# Reading a nanobody interface on a glutaredoxin family protein

The surface this nanobody covers is built mostly from β-strands, with adjoining loops and a short stretch of helix. It mixes aromatic and aliphatic side chains with charged ones, many of them acidic. It belongs to a glutaredoxin family protein from Flavobacteriales, and the sequence used here may be just one domain of it.

Target sequence: MKPLIEKLLLEDATIHKVKYDKEWFYNLDDIAFYLKEDLSEVDFIHLPMLIFDEEEIVKCSTFEEIQRGRKEAK

Starting nanobody: EVQLVESGGGLVQPGGSLRLSCAASGFTLSDYIMSWVRQAPGKGLEWIGRIITPHNIRYNPSLESLVTISRDNSKNTLYLQMNSLRAEDTATYYCAREGPILQGDGVHPYMDVWGQGTTVTVSS

The two are predicted to dock like this:
């Protein structure tokens, strides 16, 4: 399992993210591409993000939910 | 067709406990952030808390010791457990679906679906 460090996700401009209620939420498709992993078991919610200058409602998760889902999938 | 329906309110004695239910229809409850909000007679809205995922639940710090939010995905239902009720907890209790809005560089809270509310009266 590829180690994941939240600071690196925050610094990576190719990973879309928004801050909501004092927590960072990351676009799950971007994380799946970054890790080259299947994240179908990761819990998510829907949040708006700007993607290519258009507002889209996307599946998002916090760093903790991503890590929890990755462990449960294995 | 999106709808939230609260139930479980009523008259309860001081020190008592009560569990409120919020049945959702027209959408999958676990896909959204859900909140409980209350309004005491003649007062403004007071946010109680929100459930983002079963492992990420946030509460109003002033109410945190008195309430517990949970959900049952198989019933598409949200719950609010309240304990040690006092007269000041007399209010109409609402569940609400969050549809946060993007403005500037941030996402801001917005409740886009509300239930009709269920009334809790704490009185001897």
């Amino acid at each position: 399992m590829k180690p994941l460090i939240e600071k690196l996700l925050l610094e990576d401009a190719t990973i879309h993210k928004v801050k909501y209620d004092k927590e960072w939420f990351y676009n799950l498709d971007d994380i799946a591409f970054y890790l080259k992993e299947d994240l179908s078991e990761v819990d998510f919610i829907h949040l708006p993000m700007l993607i290519f200058d258009e507002e889209e409602i996307v599946k998002c998760s916090t760093f903790e939910e991503i890590q929890r889902g990755r462990k449960e999938a294995k | 067709e999106v709808q939230l329906v609260e139930s479980g309110g009523g008259l309860v004695q001081p020190g008592g406990s009560l569990r409120l239910s919020c049945a959702a229809s027209g959408f999958t409850l676990s896909d959204y952030i859900m909140s409980w909000v209350r309004q005491a007679p003649g007062k403004g809205l007071e946010w109680i808390g929100r459930i983002i995922t079963p492992h990420n639940i946030r509460y109003n710090p002033s109410l945190e010791s008195l309430v517990t939010i949970s959900r049952d995905n198989s019933k598409n239902t949200l719950y609010l457990q309240m304990n040690s009720l006092r007269a000041e907890d007399t209010a109409t209790y609402y569940c609400a679906r969050e549809g946060p809005i993007l403005q500037g560089d941030g996402v801001h809270p917005y409740m886009d679906v509300w239930g009709q509310g269920t009334t809790v009266t704490v009185s001897s």

Residues are numbered sequentially along each chain, without an antibody numbering scheme. All structures and outcomes here are computed predictions, and none comes from an experiment. Each trial makes its substitutions in the baseline, the best design up to that point, within the nanobody's binding loops CDR1, CDR2 and CDR3.

## 1. What does V107S do in CDR3?

The binder's V107 rests against target residues V18, Y20 and P48. With serine there, the nanobody is predicted to bind more weakly. The variant has no reliable pose to inspect, but a small polar side chain is probably a poor partner for this nonpolar patch.

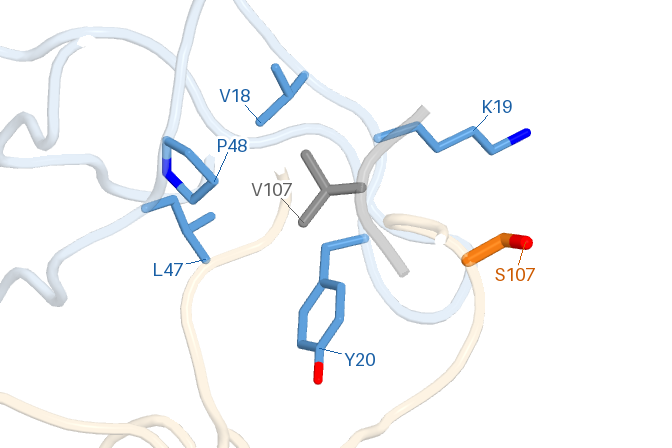
V107S laid onto the baseline's pose, with the old side chain in gray, the new one in orange and target residues including V18, Y20 and P48 in blue. These views use one predicted model apiece and draw its polar contacts as dashes; a bond that most other predictions lack is treated as absent in the text.

## 2. How does V107F compare?

V107F offers the same target patch an aromatic ring in place of valine. Predicted binding is about the same, so valine stays. Phenylalanine keeps the old partners and also reaches the target's L47, suggesting that this pose has room for a larger hydrophobic group but gains little from it.

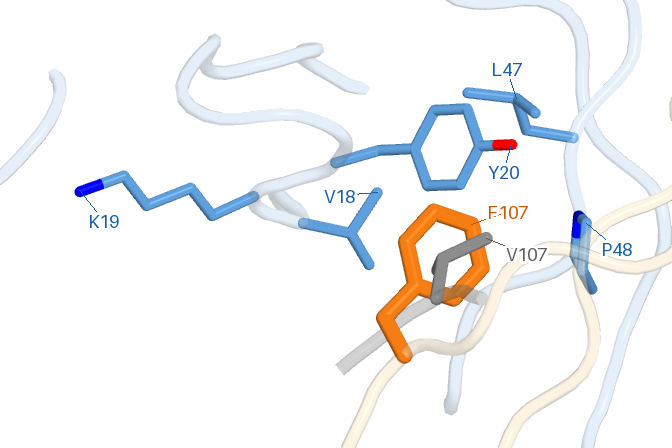
V107F with target residues V18, Y20, L47 and P48.

## 3. What happens with H55R?

H55 in CDR2 lies against the target's R68. Swapping it for arginine leaves predicted binding essentially unchanged, and the substitution is not kept. R55 forms a salt bridge with target E72, but it also puts positive charge beside R68, and the binder's D31 loses its contacts with target H46. These effects may cancel.

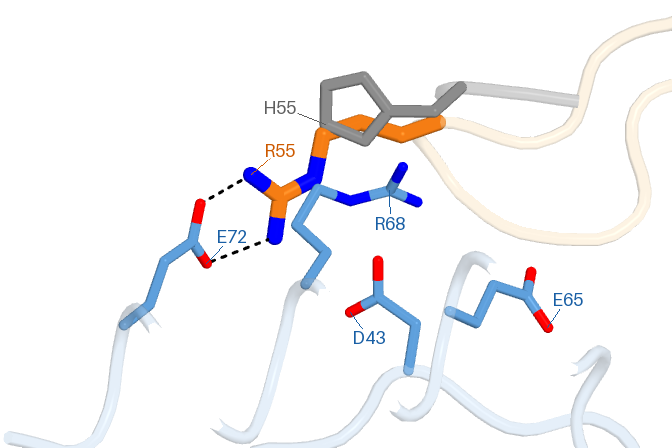
H55R with target residues D43, E65, R68 and E72.

## 4. How does the interface respond to E98V?

E98 in CDR3 hydrogen-bonds to the target's Y20. The valine variant is predicted to bind far more weakly, and its position on the target is uncertain. Valine's side chain cannot accept a hydrogen bond, so the lost link to Y20 is a likely cause, though glutamate may also support the loop's shape.

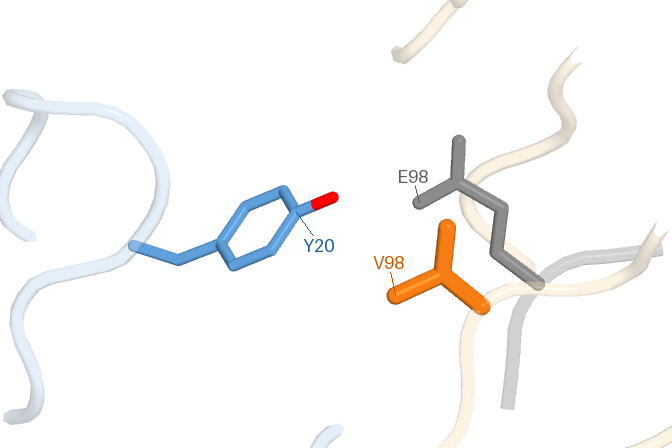
E98V with target residue Y20.

## 5. What comes of I33F/E98V?

This trial enlarges I33 in CDR1, which contacts target Y20 and I45, while again replacing the glutamate that bonds to Y20. The pair is predicted to bind far more weakly and yields no dependable pose. E98V alone is enough for a large loss, so the effect of I33F remains unknown.

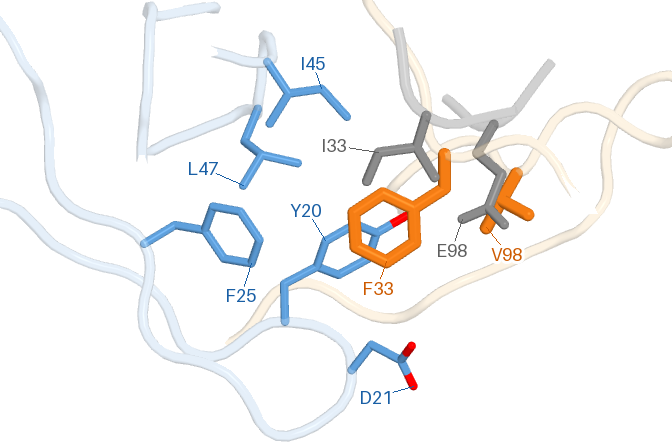
I33F/E98V with target residues including Y20, F25 and I45.

## 6. Does L102Y make a difference?

L102 in CDR3 sits against the target's P48, M49, L50 and E55. Tyrosine is predicted to bind about as well, and leucine remains. The ring keeps P48, M49 and L50 but not E55, while the binder's R50 stops packing against target D21. This site seems to accept either bulky side chain.

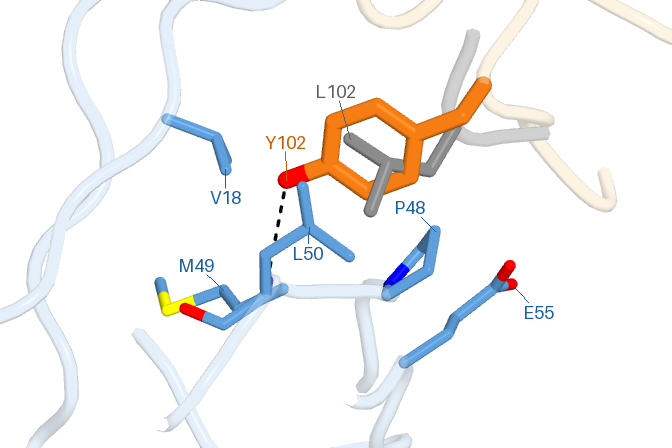
L102Y with target residues P48, M49, L50 and E55.

## 7. Where does H55R/E98P lead?

These substitutions replace the binder's histidine beside target R68 and its glutamate bonded to target Y20. The result is predicted to bind far more weakly, with no trustworthy placement on the target. Since H55R alone is neutral, suspicion falls on E98P, which removes the hydrogen-bonding group just as valine does and also constrains the backbone.

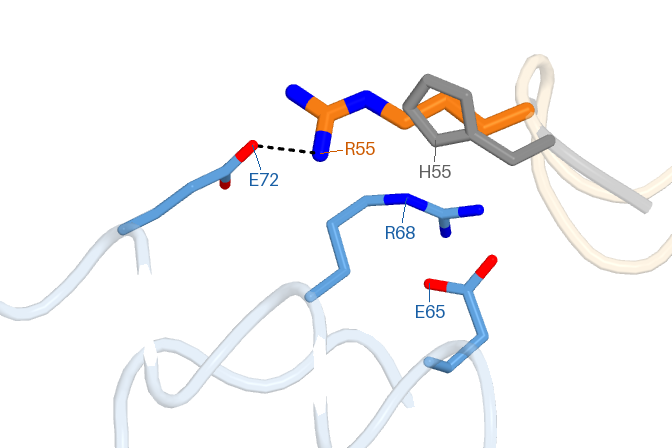
The H55R substitution of this pair, with target residues E65, R68 and E72.

## 8. What does D31Y do in CDR1?

The binder's D31 leans on target H46 and hydrogen-bonds to it through the backbone. With tyrosine, the nanobody is predicted to bind far more tightly, and this variant becomes the baseline. Y31 preserves those interactions and adds packing against the target's F44. The likely gain is an aromatic ring covering nonpolar surface that a short, charged aspartate cannot.

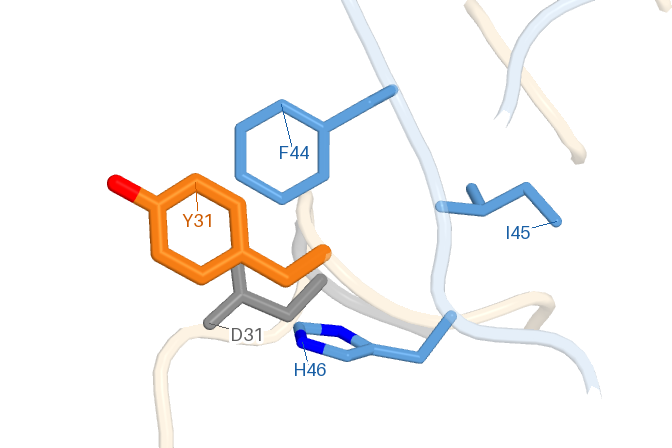
D31Y with target residues F44, I45 and H46.

## 9. How does V107F fare alongside Y31?

In the new baseline, the binder's V107 still contacts target V18, Y20 and P48. This time the phenylalanine variant is predicted to bind far more weakly. F107 finds no consistent partner, the binder's P100 trades target Y20 and L47 for P48, and its L102 loses target M49. The ring appears to displace CDR3 here, so tolerance in one background need not carry over to another.

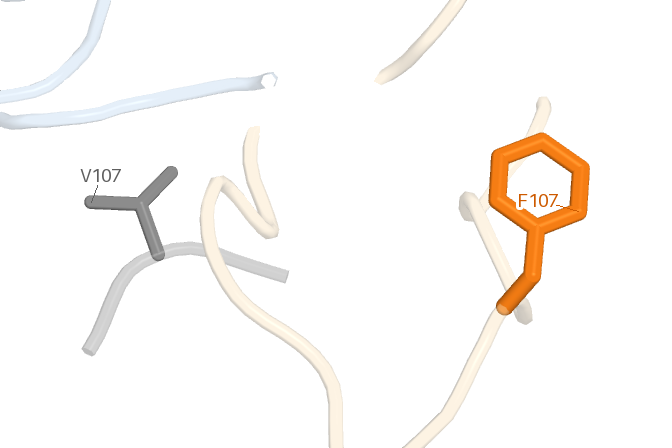
V107F, with the baseline binder laid onto the variant's pose.

## 10. What is the effect of P109V?

P109 in CDR3 is another neighbor of the target's Y20. Predicted binding is far weaker with valine. V109 still touches Y20, and CDR2 even gains some packing, but the binder's P100 leaves Y20 and its Y31 loses a backbone hydrogen bond to target H46. The loops may be settling differently, though these contacts do not explain so large a drop.

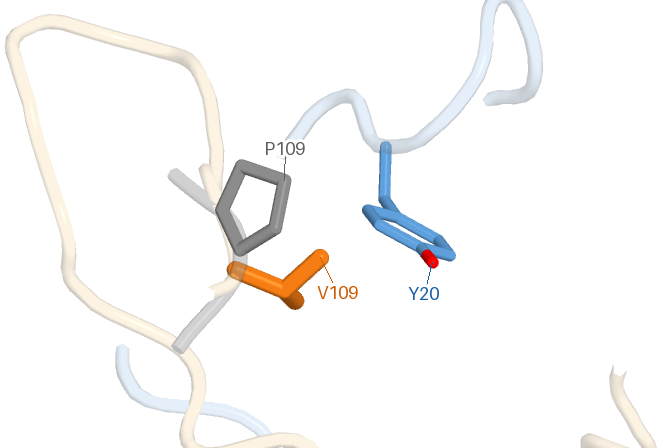
P109V with target residue Y20.

## 11. Does Y32A matter?

Y32 in CDR1 only grazes the target's I45 and H46. Trimmed to alanine, it gives a design predicted to bind far more weakly. A32 just brushes I45, and the neighboring Y31 loses a backbone hydrogen bond to target H46. The ring may brace CDR1, a role that its sparse target contacts would not reveal.

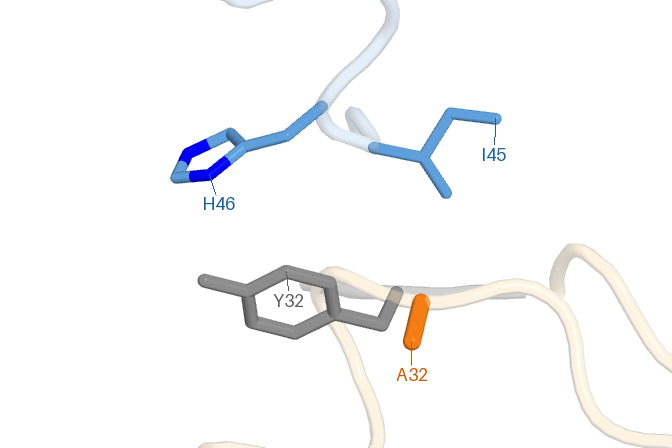
Y32A with target residues I45 and H46.

## 12. What does T53L/P54S do in CDR2?

The binder's T53 touches and hydrogen-bonds to target E65, while P54 has no lasting contact with the target. The double variant is predicted to bind more tightly and becomes the baseline.

L53 spreads across target D43, F44, I45 and E65, and S54 lightly touches D43. The binder's I52 shifts from target I45 to Y20, and its Y31 stops packing against H46. Broader nonpolar contact and a freer backbone could both help, but this trial cannot separate them.

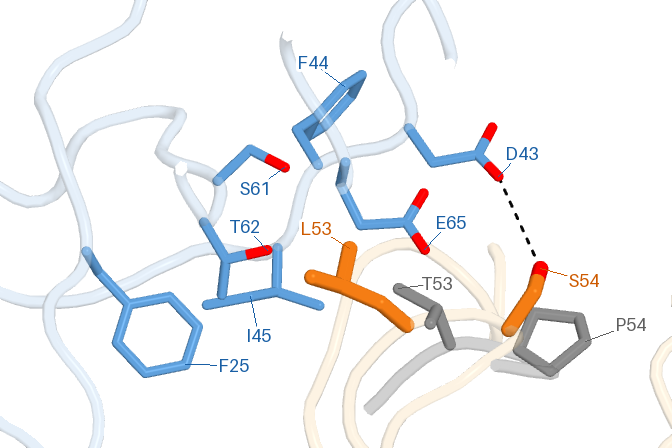
T53L/P54S with target residues including D43, F44, I45 and E65.

## 13. How does R58N play out?

R58 in CDR2 forms salt bridges with target D21 and E23, and also packs against D21 and bonds to its backbone. The asparagine variant is predicted to bind more weakly. N58 hardly reaches D21, and although the binder gains polar links to target D43, contacts around I45 and H46 are reshuffled. The acidic pair probably favors a long, positive side chain.

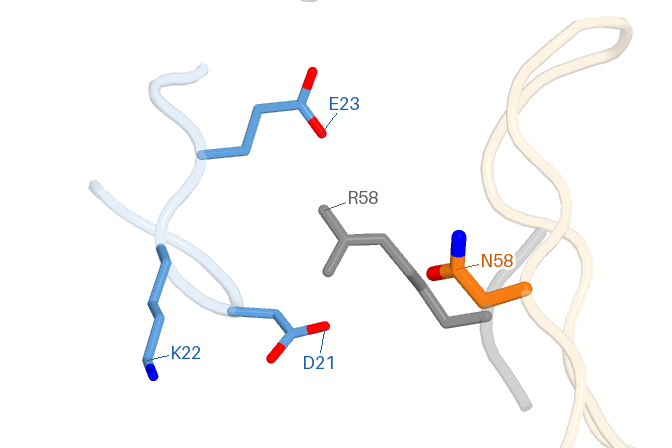
R58N with target residues D21, K22 and E23.

## 14. What about P109T?

This substitution puts threonine in place of the binder's proline against target Y20. The design is predicted to bind more tightly and is carried forward as the baseline.

T109 keeps the Y20 contact. Target D43 gains a backbone hydrogen bond from the binder's S54 and a salt bridge from framework residue R71. At target H46, the binder's Y31 regains packing but loses a hydrogen bond, and Y32 loses its packing. The binder's R50 also gives up its salt bridge to target D21.

The benefit may come from this wider adjustment. Why threonine helps where similarly shaped valine hurts is unclear, since both the hydroxyl and the baseline differ.

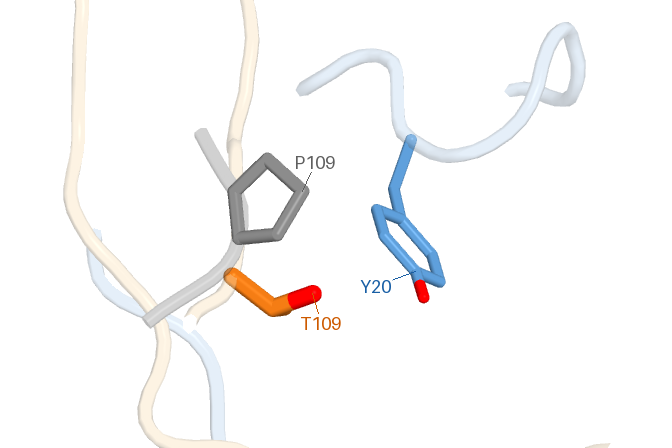
P109T with target residue Y20.

## 15. What follows from Y31T/L102Y?

The binder's Y31 covers target F44 and H46, and its L102 meets P48, M49, L50 and E55. With both replaced, the nanobody is predicted to bind far more weakly.

T31 retains F44 and backbone bonding to H46 but no longer packs against the histidine, and Y102 exchanges target M49 for V18. The binder's H55 gains a hydrogen bond to target E65, while its R50 and S54 lose theirs to Y20 and D43. Trials 6 and 8 point toward the missing ring at position 31, but neither substitution is tested alone on this baseline.

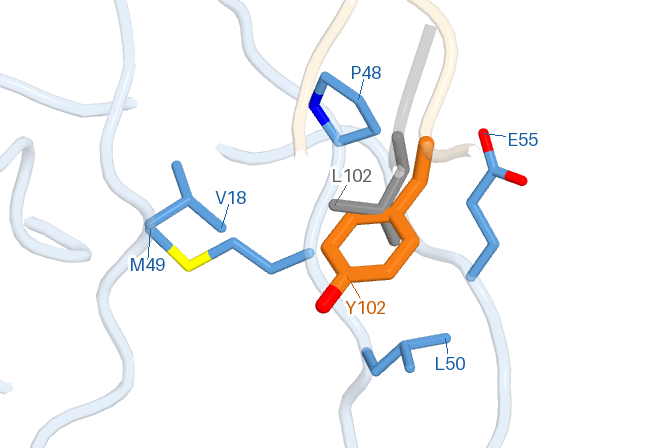
The L102Y substitution of this pair, with target residues V18, P48, M49, L50 and E55.

## 16. Does I33M shift the balance?

I33 in CDR1 nestles against the target's Y20 and I45. Methionine makes little difference to predicted binding, so isoleucine stays. M33 has the same partners, and the binder's R50 gains packing against Y20. A flexible hydrophobic chain seems to do the same job as a branched one.

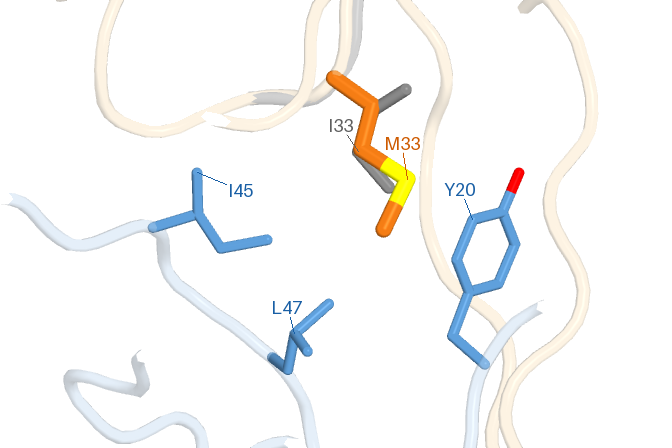
I33M with target residues Y20, I45 and L47.

## 17. What happens with L53S?

The binder's L53 spans target D43, F44, I45 and E65. The serine variant is predicted to bind far more weakly. S53 only skims D43 and E65, and a restored salt bridge between binder R50 and target D21 does not compensate. This trial isolates position 53 and suggests that leucine's nonpolar bulk matters.

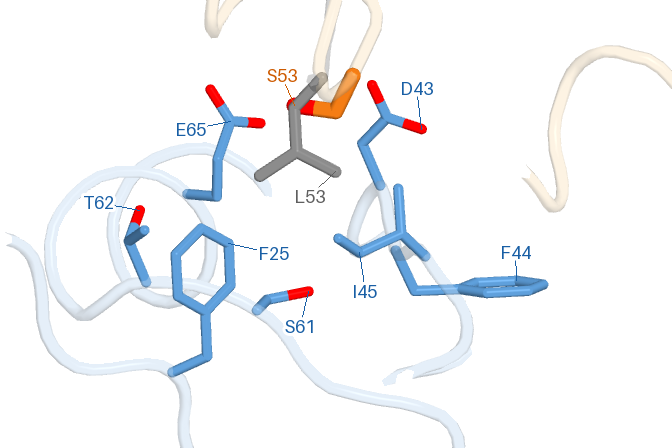
L53S with target residues including D43, F44, I45 and E65.

## 18. How does S54N compare?

S54 in CDR2 hydrogen-bonds to target D43 through both backbone and side chain. Predicted binding holds steady with asparagine, and serine is retained. N54 keeps only the backbone bond, which suggests that the serine hydroxyl contributes little.

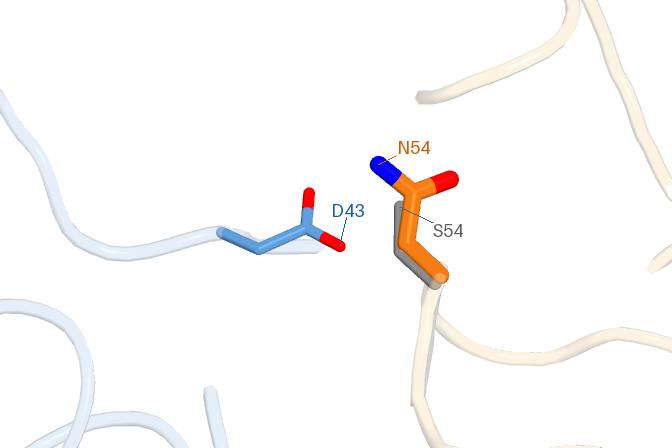
S54N with target residue D43.

## What does this target want from a binder?

The best design overall is the baseline from trial 14, carrying D31Y/T53L/P54S/P109T. It is predicted to bind far more tightly than the start, and its interface is modelled with confidence.

Final nanobody: EVQLVESGGGLVQPGGSLRLSCAASGFTLSYYIMSWVRQAPGKGLEWIGRIILSHNIRYNPSLESLVTISRDNSKNTLYLQMNSLRAEDTATYYCAREGPILQGDGVHTYMDVWGQGTTVTVSS

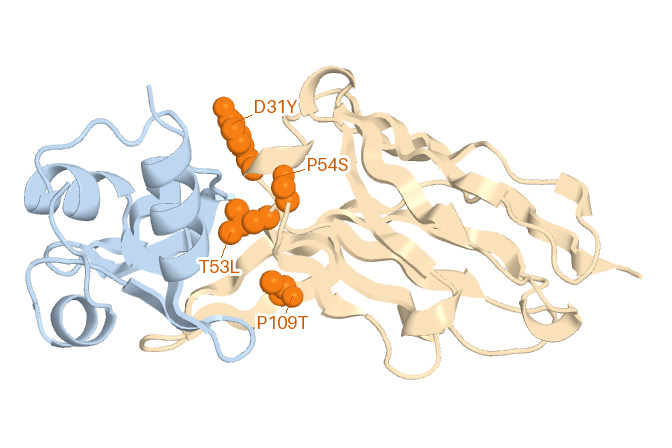
The whole final complex, with the target in pale blue, the binder in pale orange and side chains that differ from the start as orange spheres.

The predictions favor substantial side chains over the target's F44, I45 and H46. On the binder, that means tyrosine at 31, with its backbone paired to H46, and leucine at 53. They also favor keeping the binder's Y32, despite its light contact.

Around the target's Y20 and P48, they favor a compact hydrophobic valine at binder position 107 and a glutamate at 98, although the latter's early hydrogen bond to Y20 is not among the final contacts. Threonine is preferred to proline at 109 in the one background where it is tried. Nonpolar packing from binder positions 33 and 102 completes this area, while the target's acidic D21 and E23 are best matched by arginine at 58.

There is some predicted latitude on the binder: I33M, S54N, H55R and L102Y are each neutral where tested alone. The predictions argue against serine at 53 or 107, alanine at 32, asparagine at 58, valine at 109 and replacing E98. Phenylalanine at 107 is also best avoided, as it is harmless in the starting design but very costly once Y31 is present.